Changing a minibinder against YdaF

The target is the ribosomal N-acetyltransferase YdaF from Vibrio.

Target sequence: MLTLDTPRLQLRQIDHGDFELFRKLHQDPEIIRLCFDAPPRDDIKKRFEERLPLWQPGSEHWLCMTVLSKSHQTKVGVTGFKVTNRVAEVGYLMLTEYQGMGIATESLQCILDWGISQLELSSFNAVVTRGNQASERVLEKCGFHLKAIEKNAYVIGGKTHDDMIYQRKVR

Starting binder sequence: MFFRFPKDDDGFPYPDFTNDEINAVIADPDFTDEMIEDVFIFPDGEPLTEDERYYHAARQAQKILRERWRRRMKRLRRLLGGGR

Predicted starting complex, target first:
């Protein structure tokens, strides 16, 4: 089982014991307000199960890492990426109680460094709803830059939103 | 945006398409540069590298696959649910 360490965090691939964390991350309105509408539990369970197979280079499913705080001795979020060909898309969600503490940045940097060392990728890419400044700051701290805007890309709460597409080149 | 759950008009989630399915759409001669360049604004104005183009092409290919799936499912639901 892959485990990674940072000064404050341990990351390990998501496992069967993490469903309630995964569900809360996808249903808590304060977490998802600028991400997506809360899906039903059955859809969340399906996506959760899709991330459980052992991930290895060449896997088509998301590498999804549970993020654990060493000092709080608790699960605080998820971070990871999905690889298609030579490009990857990153994503993360943090419990509200653990936002604003640099945890998203620290954990995302950790998994990016690992992916760069282990994979032949040209870039990492991230999609952020226009207006989600907190996520834009995390991405910028992790070396991402705004690359593209997709107008009217996604609907949240019945309202159409643009997607801001950030990129970090691998060099 | 870690886990968007896009759904069709009837509330059914679209499937996750395989990389082979995505790449087949991109490789189709009918998949044009306009399908990428007309949808995205590139604020830096720089030419896309091959891998940058691939990322945006893959996003559009997934939309095409979702539309094909939606049409197929709408037809099937009409045939099966005609007494609905």
């Amino acid at each position: 089982m892959l485990t990674l360490d940072t000064p404050r965090l341990q990351l390990r691939q998501i496992d069967h014991g993490d469903f309630e964390l995964f569900r809360k991350l996808h249903q808590d309105p304060e977490i998802i307000r600028l991400c997506f509408d809360a899906p039903p539990r059955d859809d969340i369970k399906k996506r959760f199960e899709e991330r459980l197979p052992l991930w290895q280079p060449g896997s088509e499913h998301w590498l999804c890492m549970t993020v654990l705080s060493k000092s709080h001795q608790t699960k605080v979020g998820v971070t990871g990426f999905k690889v298609t060909n030579r490009v990857a898309e990153v994503g993360y969600l943090m419990l509200t109680e653990y936002q604003g503490m640099g945890i998203a940045t620290e954990s995302l940097q950790c998994i990016l460094d690992w992916g760069i060392s282990q994979l032949e990728l040209s870039s990492f890419n991230a999609v952020v709803t226009r207006g989600n400044q907190a996520s834009e700051r995390v991405l910028e701290k992790c070396g991402f830059h705004l690359k593209a805007i997709e107008k009217n890309a996604y609907v949240i709460g019945g309202k159409t939103h643009d997607d801001m597409i950030y990129q970090r080149k691998v060099r | 945006m870690f886990f968007r759950f896009p759904k069709d008009d009837d509330g059914f989630p679209y499937p996750d398409f395989t990389n082979d399915e995505i790449n087949a759409v991109i490789a189709d001669p009918d998949f044009t540069d306009e399908m990428i360049e007309d949808v995205f604004i590139f604020p830096d104005g720089e030419p896309l590298t091959e891998d940058e183009r691939y990322y945006h092409a893959a996003r559009q290919a997934q939309k095409i696959l979702r539309e094909r799936w939606r049409r197929r499912m709408k037809r099937l639901r009409r045939l099966l649910g005609g007494g609905r």

All structures and effects on binding described here are computed, and none has been tested by experiment.

Is binding enhanced by changing the binder's glutamate 46 to aspartate? No, it is predicted to diminish, so the starting design remains the reference, the best design so far. Neither side chain at this loop position steadily touches the target. Binder Pro43 and Tyr54 lose some packing, but the contacts offer no direct explanation.

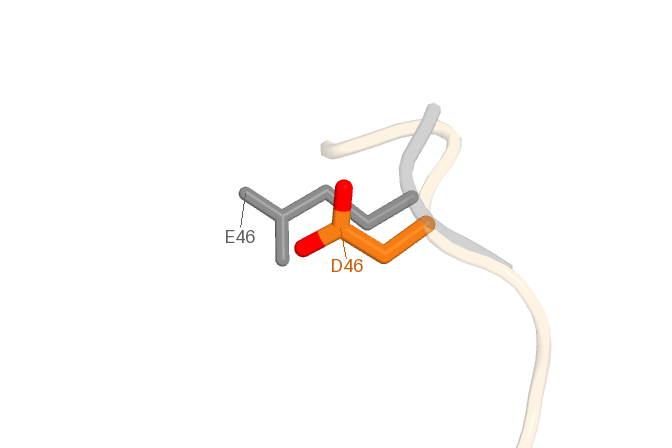
Glutamate 46 to aspartate, with the old side chain gray and the new one orange; target residues, blue in close-ups, are too distant to appear here. Only one of the repeated predictions is pictured each time, with dashes for its possible hydrogen bonds; the text follows the consensus of the predictions, so the two can differ.

Does changing aspartate 44 to tryptophan, aspartate 51 to lysine and tyrosine 55 to serine favour or disfavour binding? It strongly disfavours predicted binding, and the mutant cannot be placed reliably on the target. In the reference, Asp44 and Asp51 form salt bridges with target Lys147 and Arg86, while Tyr55 lies against target Val87, Asn125 and Ile165. Lost charge pairing and lost aromatic packing could both contribute.

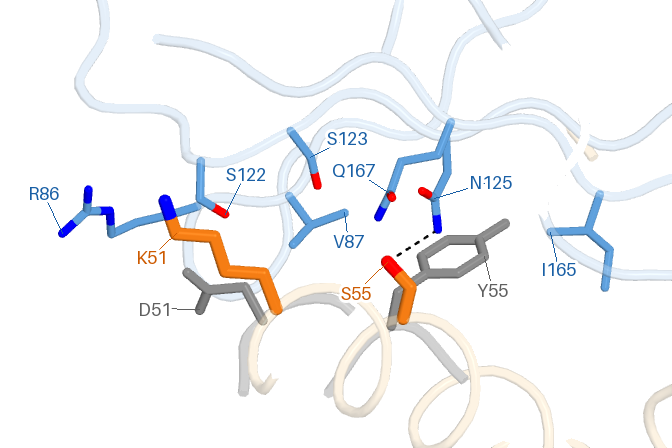
Tyrosine 55 to serine and aspartate 51 to lysine, with target Arg86, Val87, Asn125 and Ile165.

What happens when phenylalanine 5 changes to leucine and lysine 63 to methionine? Predicted binding stays about level, and the reference is kept. Leu5 covers less of the target than Phe5 but still meets its Asp43 and Arg47, and adds a backbone hydrogen bond to its Tyr154. Met63 gives up a salt bridge with target Glu150, apparently a tolerable loss.

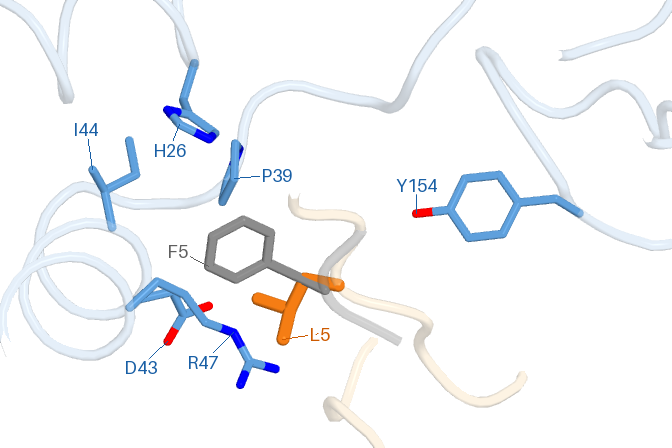
Phenylalanine 5 to leucine, with target His26, Asp43, Arg47 and Tyr154.

Is binding enhanced by changing glutamate 52 to glutamine? No, it is expected to weaken. Glu52, in the binder's third helix, pairs with target Lys147 and Lys169. Glutamine is similar in size and hydrogen bonds to target Gln167, but cannot form salt bridges, so the negative charge seems to matter.

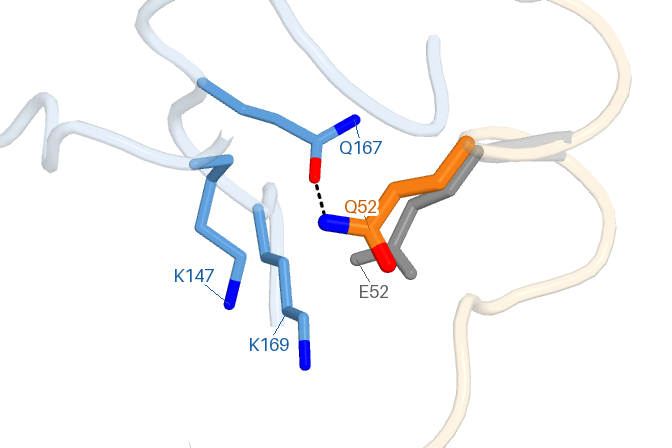
Glutamate 52 to glutamine, with target Lys147, Gln167 and Lys169.

Is binding favoured or disfavoured by changing methionine 1 to threonine, arginine 4 to tyrosine and threonine 18 to tyrosine? It is strongly disfavoured in the prediction, and the binder shifts position. Arg4 hydrogen bonds to the target's Thr129 and Cys35 backbone and pairs with its Asp163, whereas Tyr4 finds no steady partner. That loss may outweigh the new hydrogen bonds from Thr1 to target Tyr92 and from Tyr18 to target Asn85.

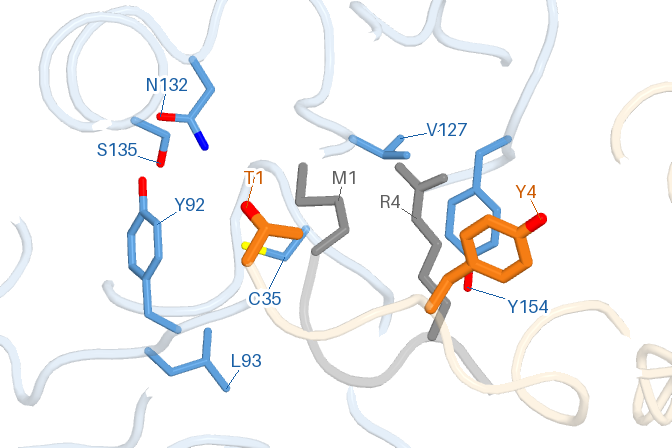
Methionine 1 to threonine and arginine 4 to tyrosine, with target Cys35, Tyr92 and Tyr154.

What happens when leucine 48 changes to aspartate? Predicted binding deteriorates. This loop leucine only grazes target Lys147, and aspartate makes no lasting contact despite the complementary charge. Binder Phe3 and Phe5 lose some contacts elsewhere, but others appear, leaving the cause unclear.

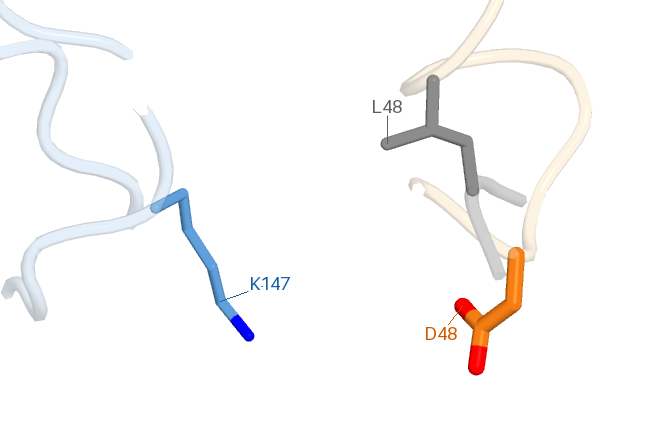
Leucine 48 to aspartate, with target Lys147.

Is binding enhanced by changing phenylalanine 40 to aspartate and aspartate 51 to glycine? No, it is predicted to fall sharply. Asp40 gains a salt bridge with target Lys151 and a backbone hydrogen bond with target Ile149, but the ring that covered target Glu150 and Ile165 is gone. Gly51 loses the pairing with target Arg86 and may also loosen the third helix. Either change could be responsible.

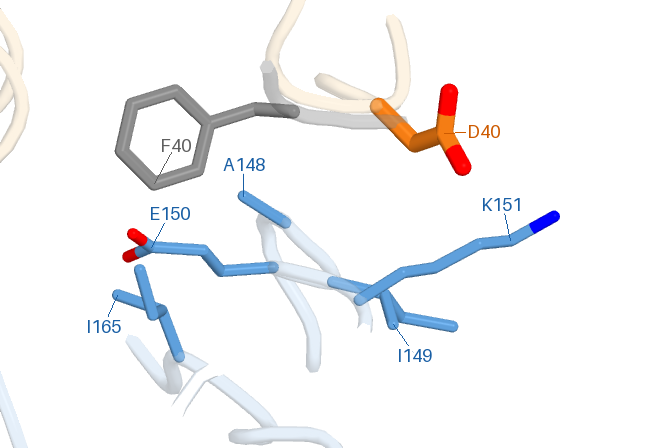
Phenylalanine 40 to aspartate, with target Ile149, Glu150, Lys151 and Ile165.

Does changing phenylalanine 42 to valine, tyrosine 54 to serine and arginine 59 to lysine favour or disfavour binding? It heavily disfavours modelled binding. Phe42 rests on target Ala148, Tyr54 on target Thr84, Asn85 and Val87, and Arg59 pairs with target Glu150 and Asp163. Each smaller replacement hardly reaches the target, and their shares of the loss cannot be separated here.

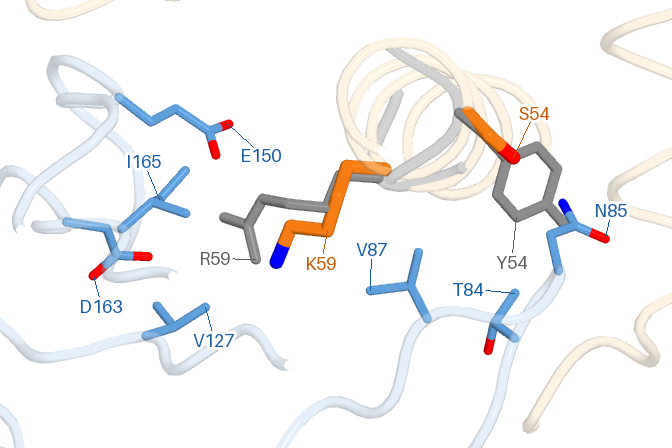
Arginine 59 to lysine and tyrosine 54 to serine, with target Thr84, Asn85, Glu150 and Asp163.

What happens when arginine 4 changes to leucine and tyrosine 54 to glutamine? Binding is expected to deteriorate. Leu4 still touches target Tyr154 but cannot supply arginine's side-chain hydrogen bonds or salt bridge. Gln54 merely brushes target Asn85, so the missing ring may add to the cost.

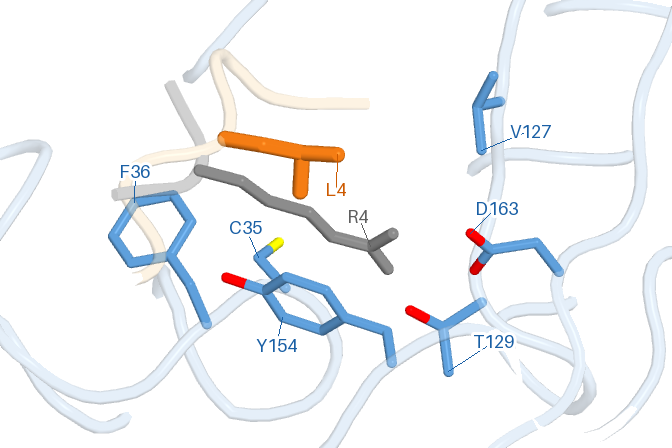
Arginine 4 to leucine, with target Cys35, Thr129, Tyr154 and Asp163.

Is binding enhanced by changing phenylalanine 12 to tyrosine and tyrosine 55 to tryptophan? Yes, predicted binding is enhanced, and this mutant becomes the reference. Trp55 loses tyrosine's hydrogen bond to target Glu89 but spreads across the target's strands, touching Val87, Glu89, Asn125, Ile165 and now Val127. Position 12 has no steady target contact before or after, so the larger ring is the likelier cause, though it is not tested alone.

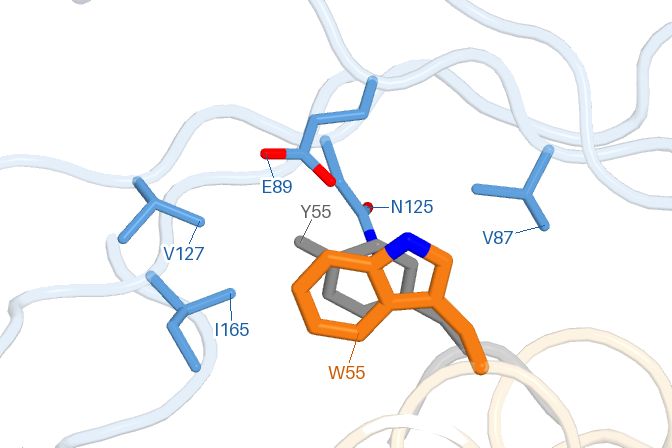
Tyrosine 55 to tryptophan, with target Val87, Glu89, Asn125, Val127 and Ile165.

Does changing methionine 1 to arginine favour or disfavour binding? It disfavours computed binding. Met1 touches the target only lightly in this reference, while Arg1 lies against target Val127 and Val128 and hydrogen bonds to the Val127 backbone. However, binder Phe3 loses packing and binder Phe5 and Val39 lose backbone hydrogen bonds, so the local gain may be paid for elsewhere.

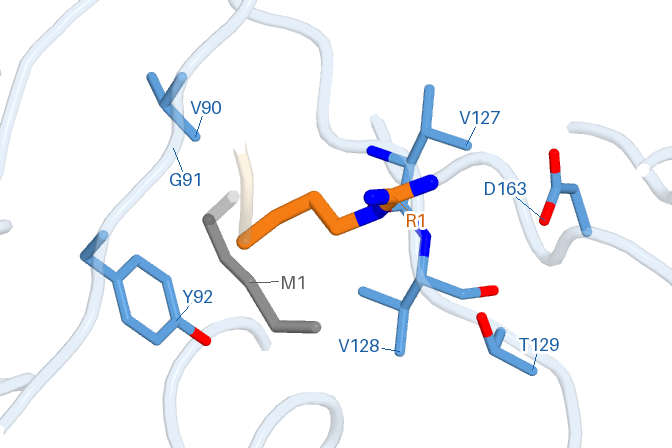
Methionine 1 to arginine, with target Tyr92, Val127 and Val128.

What happens when phenylalanine 3 changes to aspartate? Predicted binding improves, and the mutant is the new reference. Phe3, in the binder's opening loop, sits against target Phe22, His26 and Arg51. Asp3 instead forms salt bridges with target Arg47 and Arg51 and a hydrogen bond to target Trp62. Matching this basic patch appears to be worth more than the ring, even with the like charge of target Glu50 nearby.

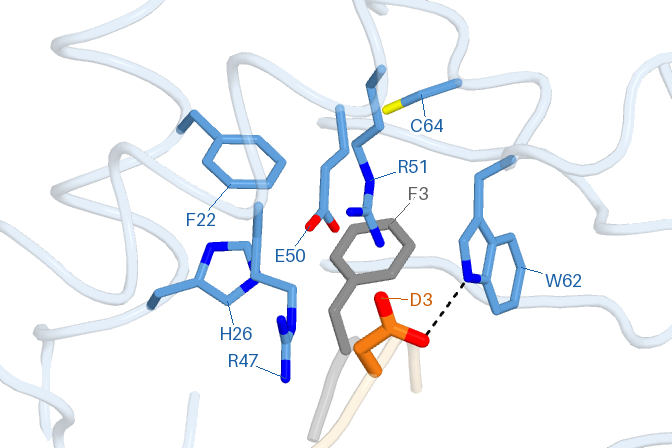
Phenylalanine 3 to aspartate, with target Arg47, Glu50, Arg51 and Trp62.

Is binding enhanced by changing aspartate 38 to glutamate, valine 39 to isoleucine and glutamine 60 to valine? Yes, it is enhanced in the prediction, and all three changes enter the reference. Ile39, in the second helix, touches target Glu150 as valine does. Glu38 loses a backbone hydrogen bond with target Lys151, and Val60 has no steady partner. Neighbouring binder Phe40 trades a backbone hydrogen bond for packing against target Glu150 and Ile165, which may help, but no single change clearly explains the gain.

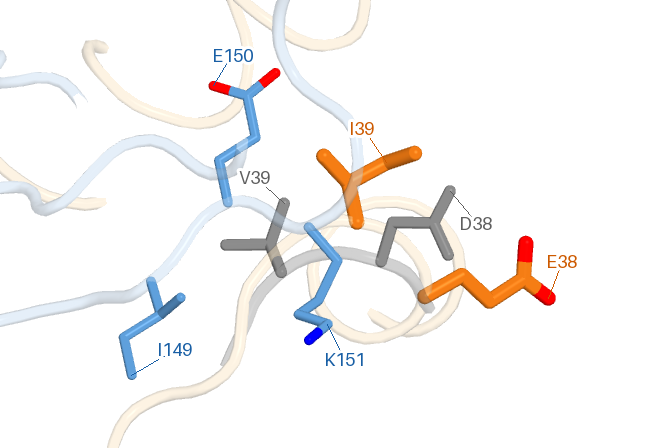
Valine 39 to isoleucine and aspartate 38 to glutamate, with target Ile149, Glu150 and Lys151.

Does changing tryptophan 55 to serine favour or disfavour binding? It strongly disfavours predicted binding. Where tryptophan spans target Val87, Asn125, Val127 and Ile165, serine just grazes Asn125. This isolated change suggests that covering that largely hydrophobic patch is central to the interface.

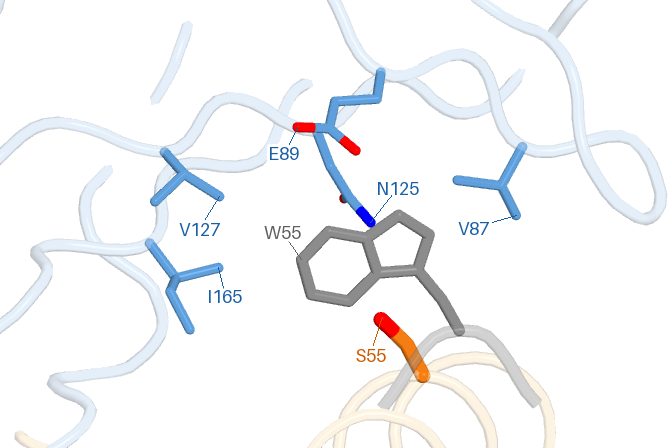
Tryptophan 55 to serine, with target Val87, Asn125, Val127 and Ile165.

What happens when phenylalanine 2 changes to leucine and arginine 4 to proline? Modelled binding deteriorates. Phe2 nestles among target residues including Trp62, Cys64, Val78, Gly80 and Gly91, of which leucine keeps only Trp62 and Gly91. Pro4 touches target Tyr154 but loses arginine's polar network. Both losses plausibly contribute.

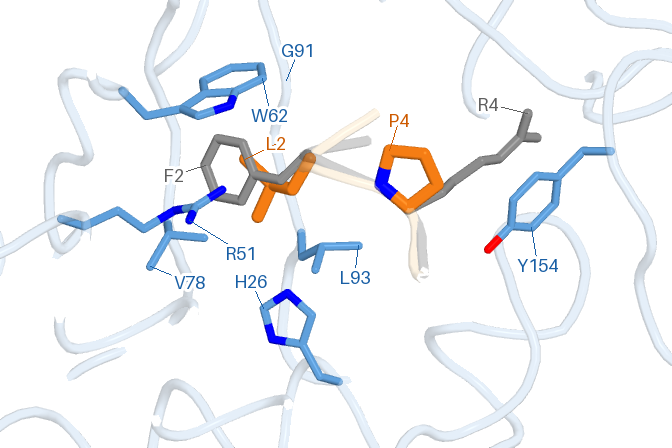
Phenylalanine 2 to leucine and arginine 4 to proline, with target Trp62, Val78, Gly91 and Tyr154.

Is binding enhanced by changing phenylalanine 40 to valine and tryptophan 55 to phenylalanine? No, predicted binding is essentially unaltered, and the reference stays. Phe55 still covers target Val87, Asn125 and Ile165, suggesting that a smaller aromatic ring can serve. Val40 scarcely reaches the target, so the ring at that position seems dispensable in this combination.

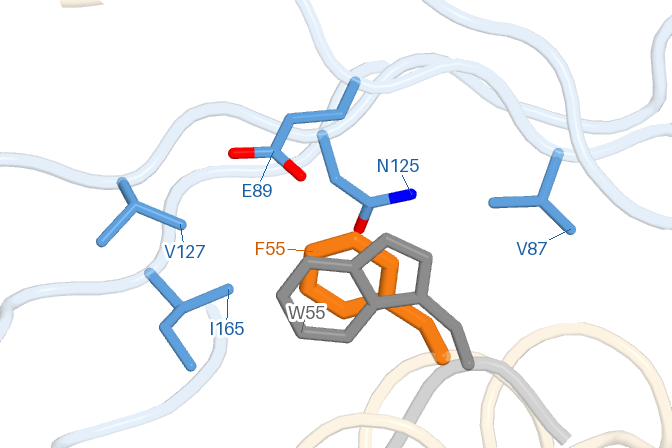
Tryptophan 55 to phenylalanine, with target Val87, Glu89, Asn125 and Ile165.

Does changing arginine 59 to glutamine favour or disfavour binding? It is predicted to do neither, and the change is not kept. The salt bridges with target Glu150 and Asp163 disappear, while binder Glu52 gains one with target Lys147 and binder Asp51 hydrogen bonds to target Ser122. Either these compensate or the Arg59 bridges contribute little.

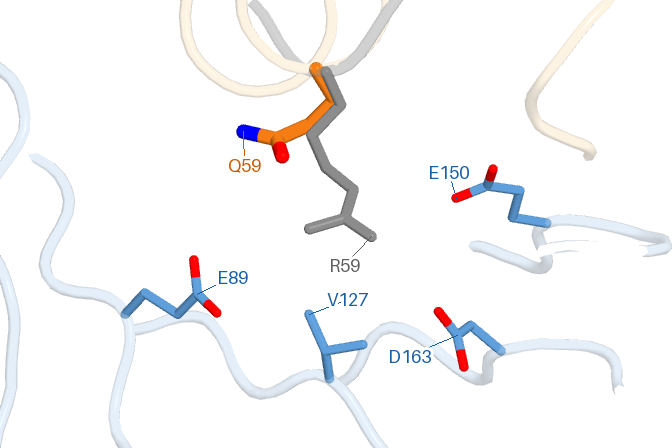
Arginine 59 to glutamine, with target Glu150 and Asp163.

The best design overall carries phenylalanine 3 to aspartate, phenylalanine 12 to tyrosine, aspartate 38 to glutamate, valine 39 to isoleucine, tyrosine 55 to tryptophan and glutamine 60 to valine. It is predicted to bind far better than the start, with a confidently modelled interface.

Final binder sequence: MFDRFPKDDDGYPYPDFTNDEINAVIADPDFTDEMIEEIFIFPDGEPLTEDERYWHAARVAQKILRERWRRRMKRLRRLLGGGR

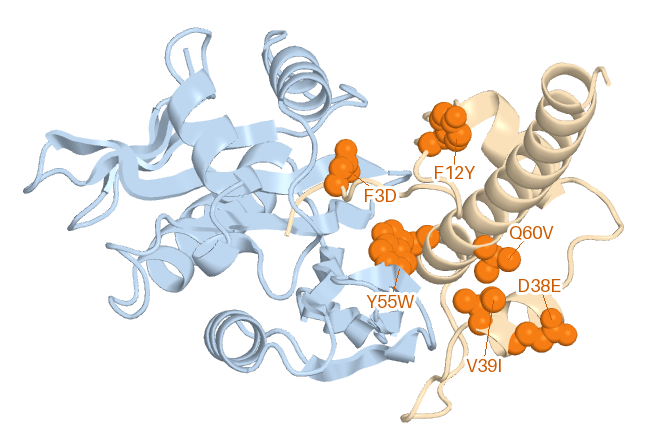
The whole final complex, with the target pale blue, the binder pale orange and the side chains that differ from the start as orange spheres.

The predictions favour a binder that holds YdaF through its opening loop and third helix. The clearest preferences are an aromatic ring at binder position 55, over target Val87, Asn125 and Ile165, an aspartate at position 3, facing target Arg47 and Arg51, and a glutamate at position 52, near target Lys147 and Lys169. Mutants with several changes also support, less directly, keeping Phe2 and Tyr54 for packing, Arg4 for its polar network around target Asp163, and Asp51 opposite target Arg86.

There is more latitude at binder position 59 and, in the combinations tried, for leucine at 5, valine at 40 and methionine at 63. The predictions argue against small polar replacements for the rings at 54 and 55, against removing the charges at 4, 51 and 52, and, for less evident reasons, against arginine at 1 or aspartate at 46 or 48.